Recognition of a RelE/ParE Family Toxin by a Nanobody

The site on this bacterial type II toxin of the RelE/ParE family posed a mixed chemical problem. A strand offered backbone hydrogen-bonding groups, while the helices beside it presented greasy side chains among arginines and a glutamate. A binder had to cover the nonpolar surface without leaving those polar groups short of partners.

Target sequence: MTPRYRVEFTRSARKEFERLPAKFRSKVIEALTLLSVNPYSELLQIKKLRGEEHLFRVRLRDHRVVYEIRDKTLVVTVIKIGHRREVYRR

Starting nanobody sequence: DVQLVESGGGSVQAGGSLRLSCAASGRTSSLYTMAWFRQAPGKEREFVVAIYVNVGIRSYADSVKGRFTISVDNAKDTVYLQMNSLKPEDTAVYYCAATGGFSFEESKMQYWGLGTQVTVSS

A model of the two together, with the target as the first chain:
């Protein structure tokens, strides 16, 4: 109910977010709100990225959001937002 | 329909701190994003920081990250910019901006304040 984590965008993730359709931006915001309460939330399709201790991704239909969790400072940093197909090409 | 009024600007020595405020009035319930931009003499206006006021999601320009902090009051109609460890390069007119859309782009901002001068002397 009360957020535990501050959620921030990197510059690149901010620009990727702004390119999303408005309906999908709302879906991303809803997911980030859940992460601000619990960045390990079972309500979301979350996966820890192999080889990166602090990196996770959540899948939202055709897109994924890559984020970093810093538990000491209680910050979630969104690093990348992209369509699954485009992530490999760009 | 929405008015933005900045305050808190002034002169300070390098290493010092200032706190800017931006009070929104009017149809503030239609605003999703509030932001700070700045313009130094002879330069283009640049993004400093923005926040989605209802959720608290924020983004900082790299040049101010770790030194500047944005916050919002309980009524969600005033944002603050705490500026610490100020450098001469931070000297600029600081503008508050807002939009009912979720965008941090300057061209998408619907409302602008008149700006407040920040001067950092070495």
């Amino acid at each position: 109910m009360t957020p535990r984590y501050r959620v921030e965008f990197t510059r690149s993730a901010r620009k990727e977010f702004e390119r999303l359709p408005a309906k999908f931006r709302s879906k991303v915001i809803e997911a980030l709100t859940l992460l601000s309460v619990n960045p390990y939330s079972e309500l979301l399709q979350i996966k820890k990225l192999r080889g990166e201790e602090h990196l996770f991704r959540v899948r939202l239909r055709d897109h994924r959001v890559v984020y970093e969790i810093r538990d000491k400072t209680l910050v979630v940093t969104v690093i990348k937002i992209g369509h699954r197909r485009e992530v490999y090409r760009r | 329909d929405v008015q933005l009024v900045e305050s808190g600007g002034g002169s300070v020595q390098a290493g010092g701190s200032l706190r800017l405020s931006c009070a929104a009035s009017g149809r503030t319930s239609s605003l999703y994003t509030m932001a700070w931009f700045r313009q130094a003499p002879g330069k283009e206006r640049e993004f400093v920081v923005a926040i989605y006021v209802n959720v608290g999601i924020r983004s900082y320009a790299d040049s101010v990250k770790g030194r500047f902090t944005i916050s919002v009051d309980n009524a969600k109609d005033t944002v603050y910019l705490q500026m610490n460890s100020l450098k001469p390069e931070d000297t600029a007119v600081y503008y508050c901006a807002a939009t009912g859309g979720f965008s941090f782009e300057e061209s998408k901002m619907q409302y602008w304040g008149l700006g407040t001068q920040v001067t950092v002397s070495s």

All structures and binding effects described here were computed, and none was measured. Residues are numbered sequentially along each chain, not by an antibody scheme.

In the starting model, the nanobody's CDR2 loop ran along target V7 and F9 and reached target I29 and L32. CDR3 lay against target F9, R14, F17, E18 and I29. Each step made replacements in the parent sequence, meaning the best nanobody up to that point.

Step 1. Under S103Y and F104N, both in CDR3, the predicted affinity moved downward, and the parent sequence was kept. S103 had only grazed target E18, whereas F104 had rested on target F9 and R14 and hydrogen-bonded through its backbone to target E18. The variant had no reliable pose. Losing the ring was a plausible cause, although the tyrosine may have contributed.

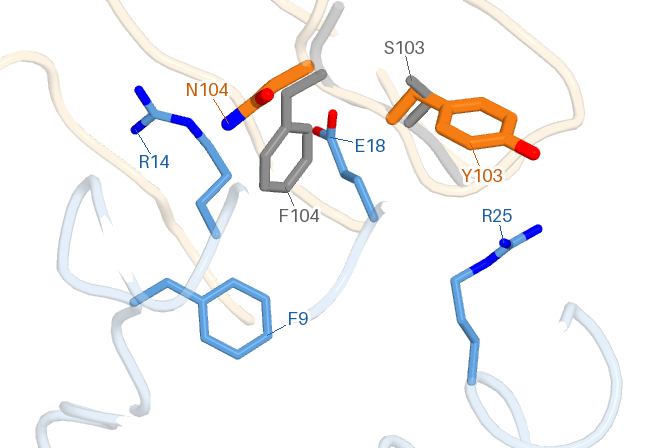
S103Y and F104N laid onto the earlier design's pose near target F9, R14, E18 and R25, with old side chains gray, new ones orange and target residues blue. Only one of the repeated predictions is pictured each time, with dashes for its possible hydrogen bonds; the discussion ignores those that don't recur across predictions.

Step 2. The Y52R variant, altered in CDR2, was predicted to bind far more weakly than the parent sequence and was set aside. Y52 had leaned on target I29, and with arginine no dependable complex emerged. A charged group was probably a poor match for this hydrocarbon surface.

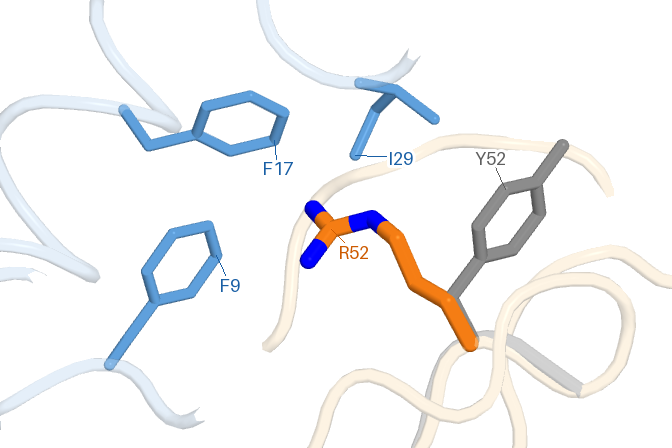
Y52R laid onto the earlier design's pose near target F9, F17 and I29.

Step 3. Of the parent sequence and the variant with S59Y and F104R, the better predicted binder was the parent, which stayed. S59, in CDR2, had hydrogen-bonded to target R14 and the backbone of target F9. The variant could not be placed with confidence. Tyrosine may have crowded that polar site, or arginine at 104 may have been repelled by target R14.

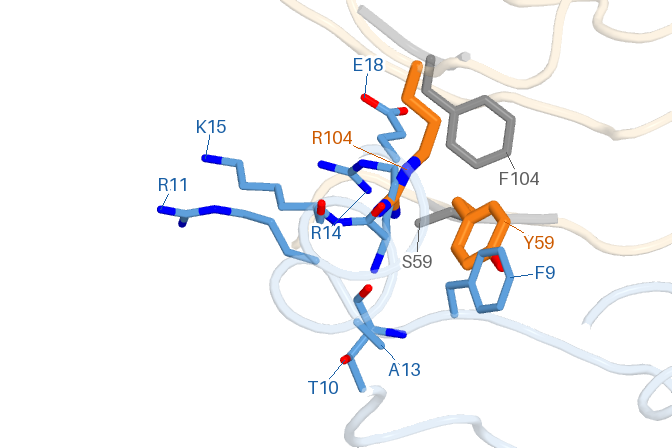
S59Y and F104R laid onto the earlier design's pose near target F9, R14 and E18.

Step 4. When Y52I and F104K were made, modelled recognition deteriorated, and neither was retained. The old rings had touched target I29, F9 and R14, but the new arrangement remained uncertain. Isoleucine preserved nonpolar character, so suspicion fell more on the lysine, which traded a ring for positive charge near target R14.

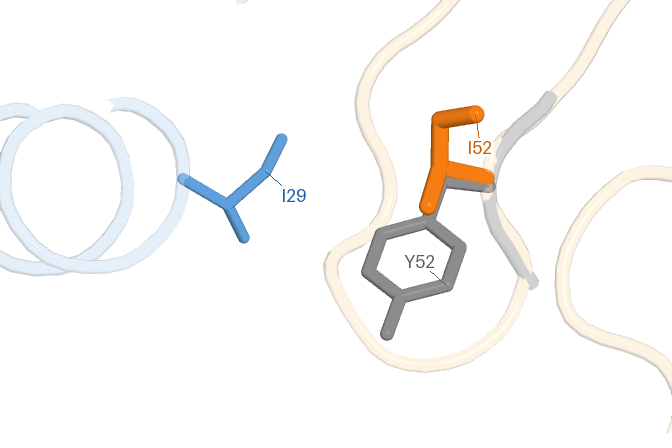
Y52I laid onto the earlier design's pose beside target I29.

Step 5. Under S103R, the predicted affinity moved upward, and this variant became the parent sequence. Where serine had scarcely reached target E18, arginine formed a salt bridge with it, bonded to its backbone and lay against target R25. Binder F104 also gained contact with target F17 and E18. Pairing with the acid apparently outweighed the nearby like charge of target R25.

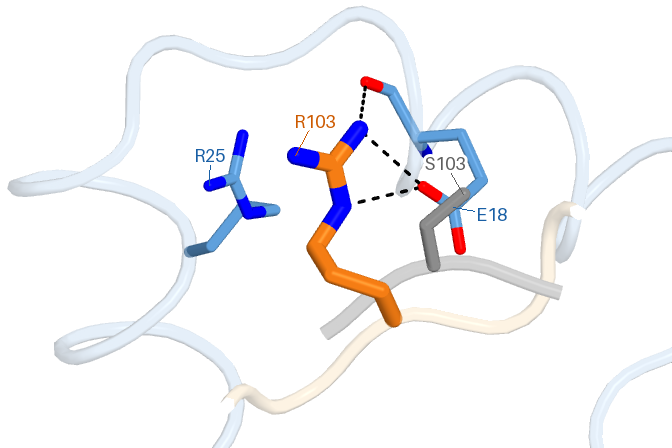
S103R with target E18 and R25.

Step 6. With Y52L and T99A, the variant was predicted to bind far more tightly than the parent sequence, and both replacements were carried forward. Y52 had by then touched target F17 and I29. Leucine kept only target I29, while binder V55 gained contact there and binder F102 with target F17. Position 99, in CDR3, had no lasting contact in either form. A smaller nonpolar residue at 52 may have let its neighbors settle, but the credit could not be divided.

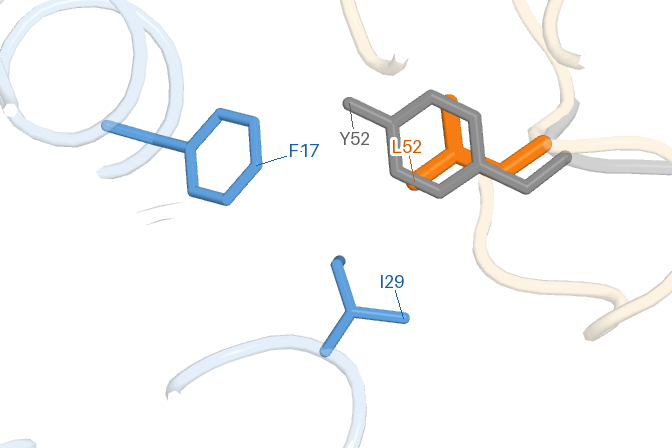
Y52L with target F17 and I29.

Step 7. Between the parent sequence and the variant with I57A and R103K, the prediction favored the parent, which was retained. In CDR2, I57 had spanned target V7, F9, I29 and L32, but alanine reached only V7 and F9. Lysine at 103 held no steady contact, forfeiting the salt bridge to target E18. New contacts from binder V55 to target L32 and T33 evidently did not compensate.

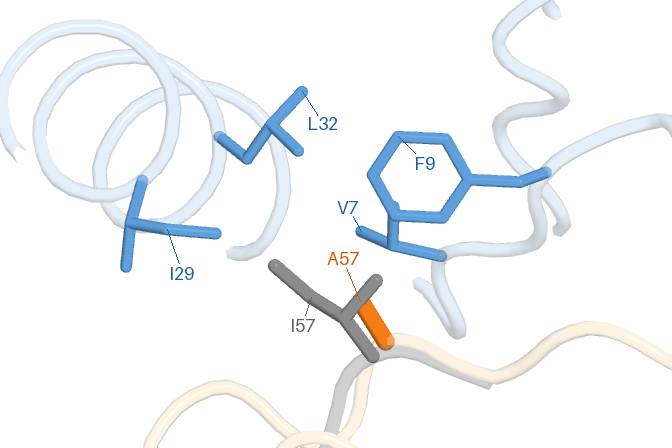
I57A with target V7, F9, I29 and L32.

Step 8. Once Y32N in CDR1 and N54K in CDR2 were made, predicted recognition improved, giving a new parent sequence. Neither position engaged the target steadily before or after. Binder F102 gained a backbone hydrogen bond to target R25 and contact with target S26, while binder F104 and E105 lost some contact with target E18. The effect seemed indirect, and the contacts did not explain it well.

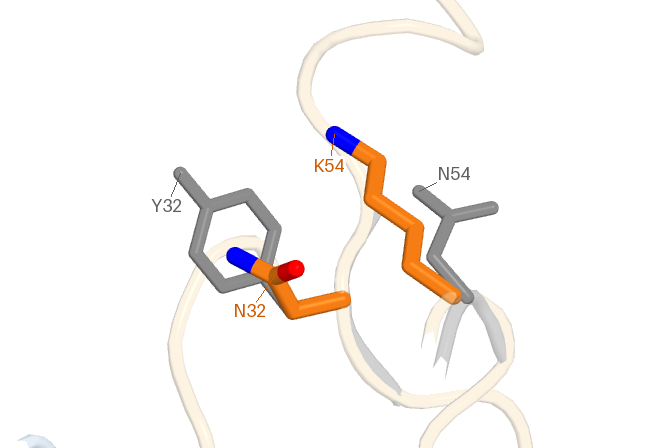
Y32N and N54K, with no target residue close enough to be drawn.

Step 9. Under R58K and F104G, the computed affinity fell steeply, so the parent sequence stood. R58, in CDR2, had lain on target R6 and paired its backbone with target V7 and F9. No credible pose was found for the variant. Lysine could in principle pair the same way, so the likelier cause was glycine, which removed the ring covering target F9, R14 and F17.

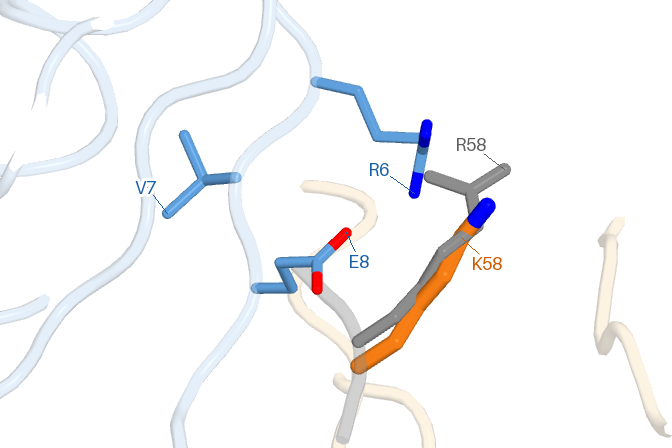
R58K with target R6, V7 and E8.

Step 10. The variant with L52V and G56S and the parent sequence were predicted to bind about equally, and the parent was kept. The shorter valine only brushed target I29, and position 56, also in CDR2, skimmed target V7 as either residue. Binder V55 shifted from target I29 to T33. Close packing from position 52 therefore seemed dispensable here.

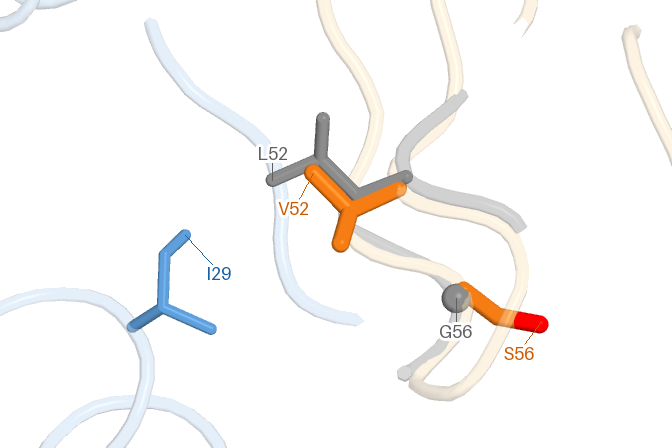
L52V and G56S with target I29.

Step 11. Of the parent sequence and the variant with R58V and F104H, the better predicted binder was by far the parent, which stayed. The strand pairing of R58 and the packing of F104 gave way to an unresolved pose. Histidine, though aromatic, is smaller and more polar than phenylalanine and may have covered target F9 and F17 poorly. The valine's share was unknown.

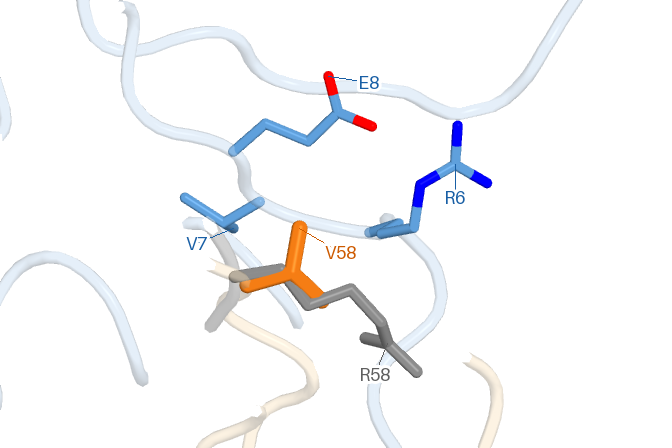
R58V with target R6, V7 and E8.

Step 12. When S59L was made, modelled recognition deteriorated sharply, and the replacement was dropped. Leucine still touched target F9 and R14 but could not supply the serine's hydrogen bonds to them. Binder R58 also lost its backbone pairing with target V7 and F9, despite a new salt bridge between binder K65 and target E8. The small hydroxyl side chain appeared to secure the adjoining strand pairing.

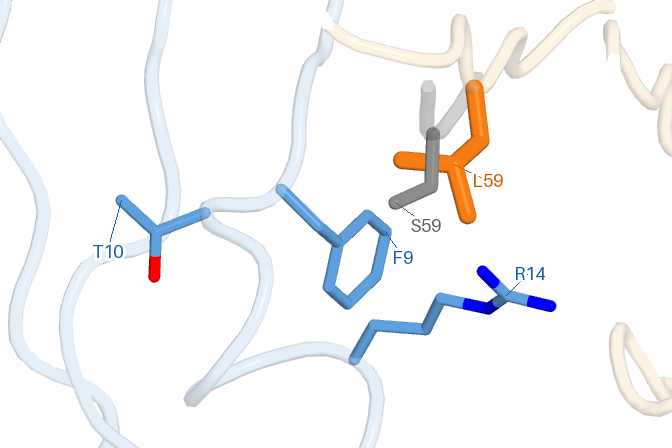
S59L with target F9, T10 and R14.

Step 13. Under E105H, in CDR3, the predicted affinity hardly moved, and the parent sequence remained. Glutamate had sat against the like-charged target E18. Histidine kept the contact, removed the like charge and added a backbone hydrogen bond to that residue. The apparent repulsion had presumably cost little.

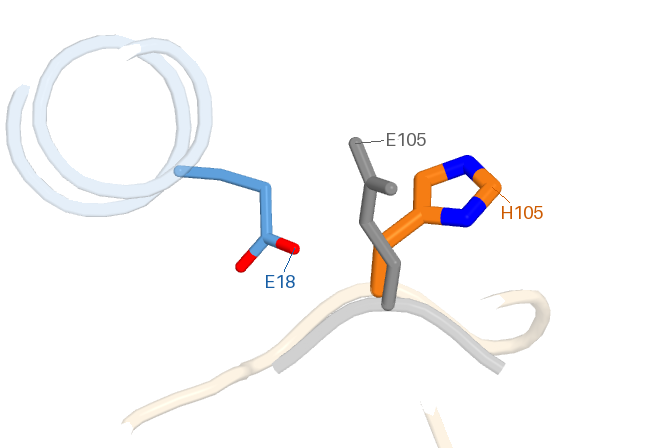
E105H with target E18.

Step 14. The variant with E105H and K108R was predicted to bind about as well as the parent sequence and was not adopted. Histidine behaved as before, and position 108, also in CDR3, stayed at the fringe of target E18 as either lysine or arginine. Exchanging one cation for another there brought no evident benefit.

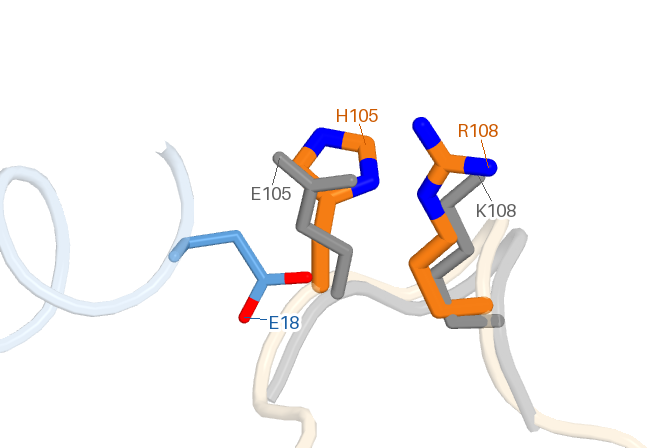
E105H and K108R with target E18.

Step 15. Between the parent sequence and the variant with I57L and F102T, the prediction strongly favored the parent, which was kept. Leucine retained target V7, F9 and L32 but missed I29. In CDR3, threonine touched target I29 and hydrogen-bonded to target R25, but lacked the ring's contacts with target F17 and S26. Binder R103 also lost its salt bridge. Thinner nonpolar coverage was a likely cause, though neither replacement was isolated.

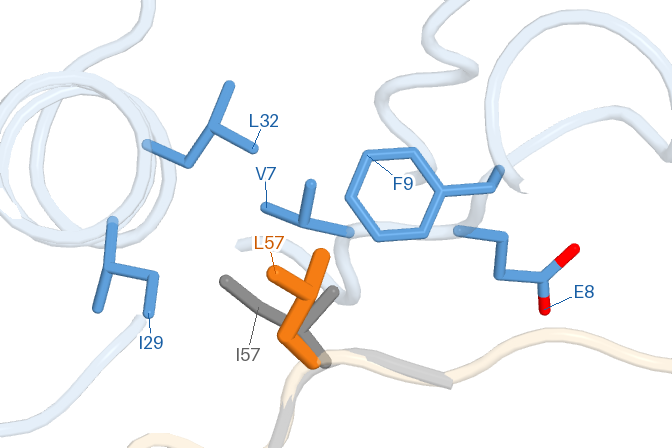
I57L with target V7, E8, F9, I29 and L32.

Step 16. With V55M and K108N, predicted recognition deteriorated greatly, and both were discarded. Methionine touched target I29 as valine had, and asparagine gave up the lysine's marginal contact with target E18. Binder I57 lost target I29, and binder F102 lost target F17 and its bond to target R25. The longer methionine may have displaced these neighbors, although the lost charge could also have mattered.

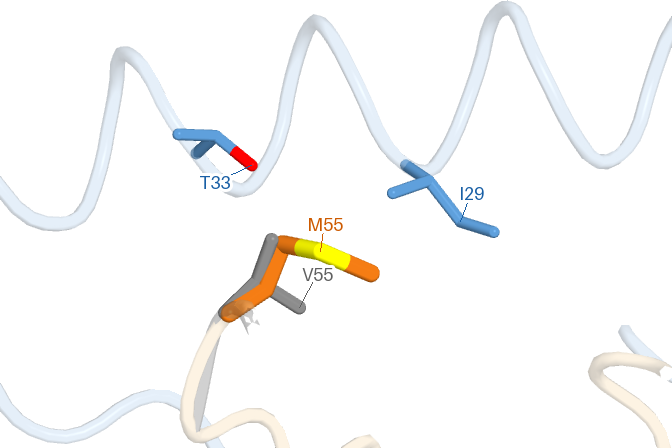
V55M with target I29 and T33.

Step 17. Under R58Y, the predicted affinity was essentially unchanged, and the parent sequence was retained. Tyrosine preserved the backbone pairing with target V7 and F9, hydrogen-bonded to target R6 and lay along target R6, V7 and E8, while binder S59 lost its packing on target R14. This suggested that the backbone at 58 mattered more than its charge.

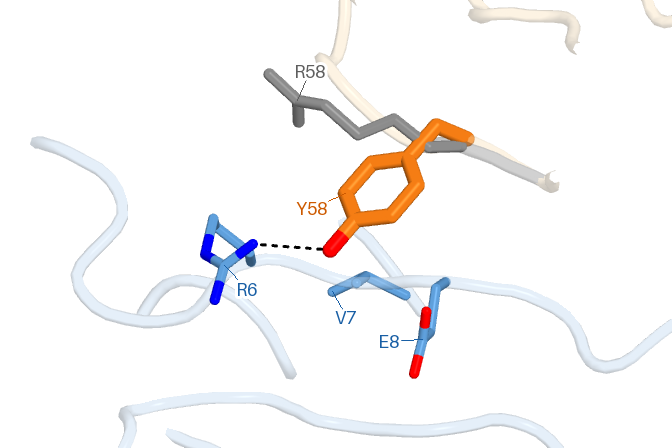
R58Y with target R6, V7 and E8.

The best design overall was that of step 8, carrying Y32N, Y52L, N54K, T99A and S103R. It was predicted to bind far better than the starting nanobody, with a confidently modelled interface.

Final nanobody sequence: DVQLVESGGGSVQAGGSLRLSCAASGRTSSLNTMAWFRQAPGKEREFVVAILVKVGIRSYADSVKGRFTISVDNAKDTVYLQMNSLKPEDTAVYYCAAAGGFRFEESKMQYWGLGTQVTVSS

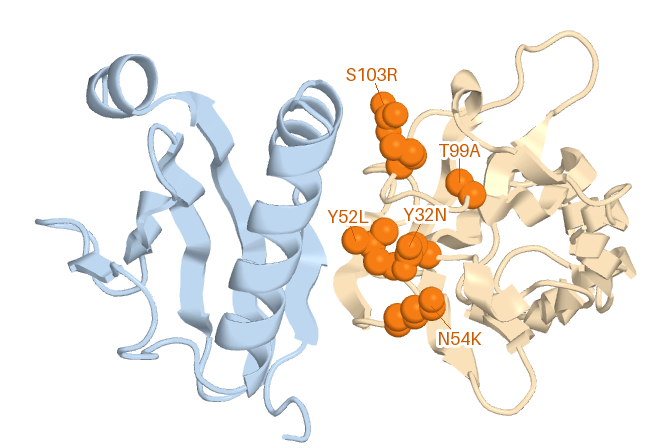
The whole final complex, with the target pale blue, the binder pale orange and side chains that differ from the start as orange spheres.

The predictions favored a binder that paired its backbone at 58, as arginine or tyrosine, with target V7 and F9, supported by a small hydrogen-bonding serine at 59. They favored compact aliphatic residues around target I29, namely leucine or valine at 52, valine at 55 and isoleucine at 57. In CDR3 they favored arginine at 103 for target E18, flanked by phenylalanines at 102 and 104 over target F17 and F9, although those rings were only ever replaced alongside other residues. Positions 105 and 108 tolerated histidine and arginine, respectively. The changes to avoid, on this computed evidence, were arginine at 52, bulk in place of the hydroxyl at 59 and, less certainly, loss of either CDR3 phenylalanine.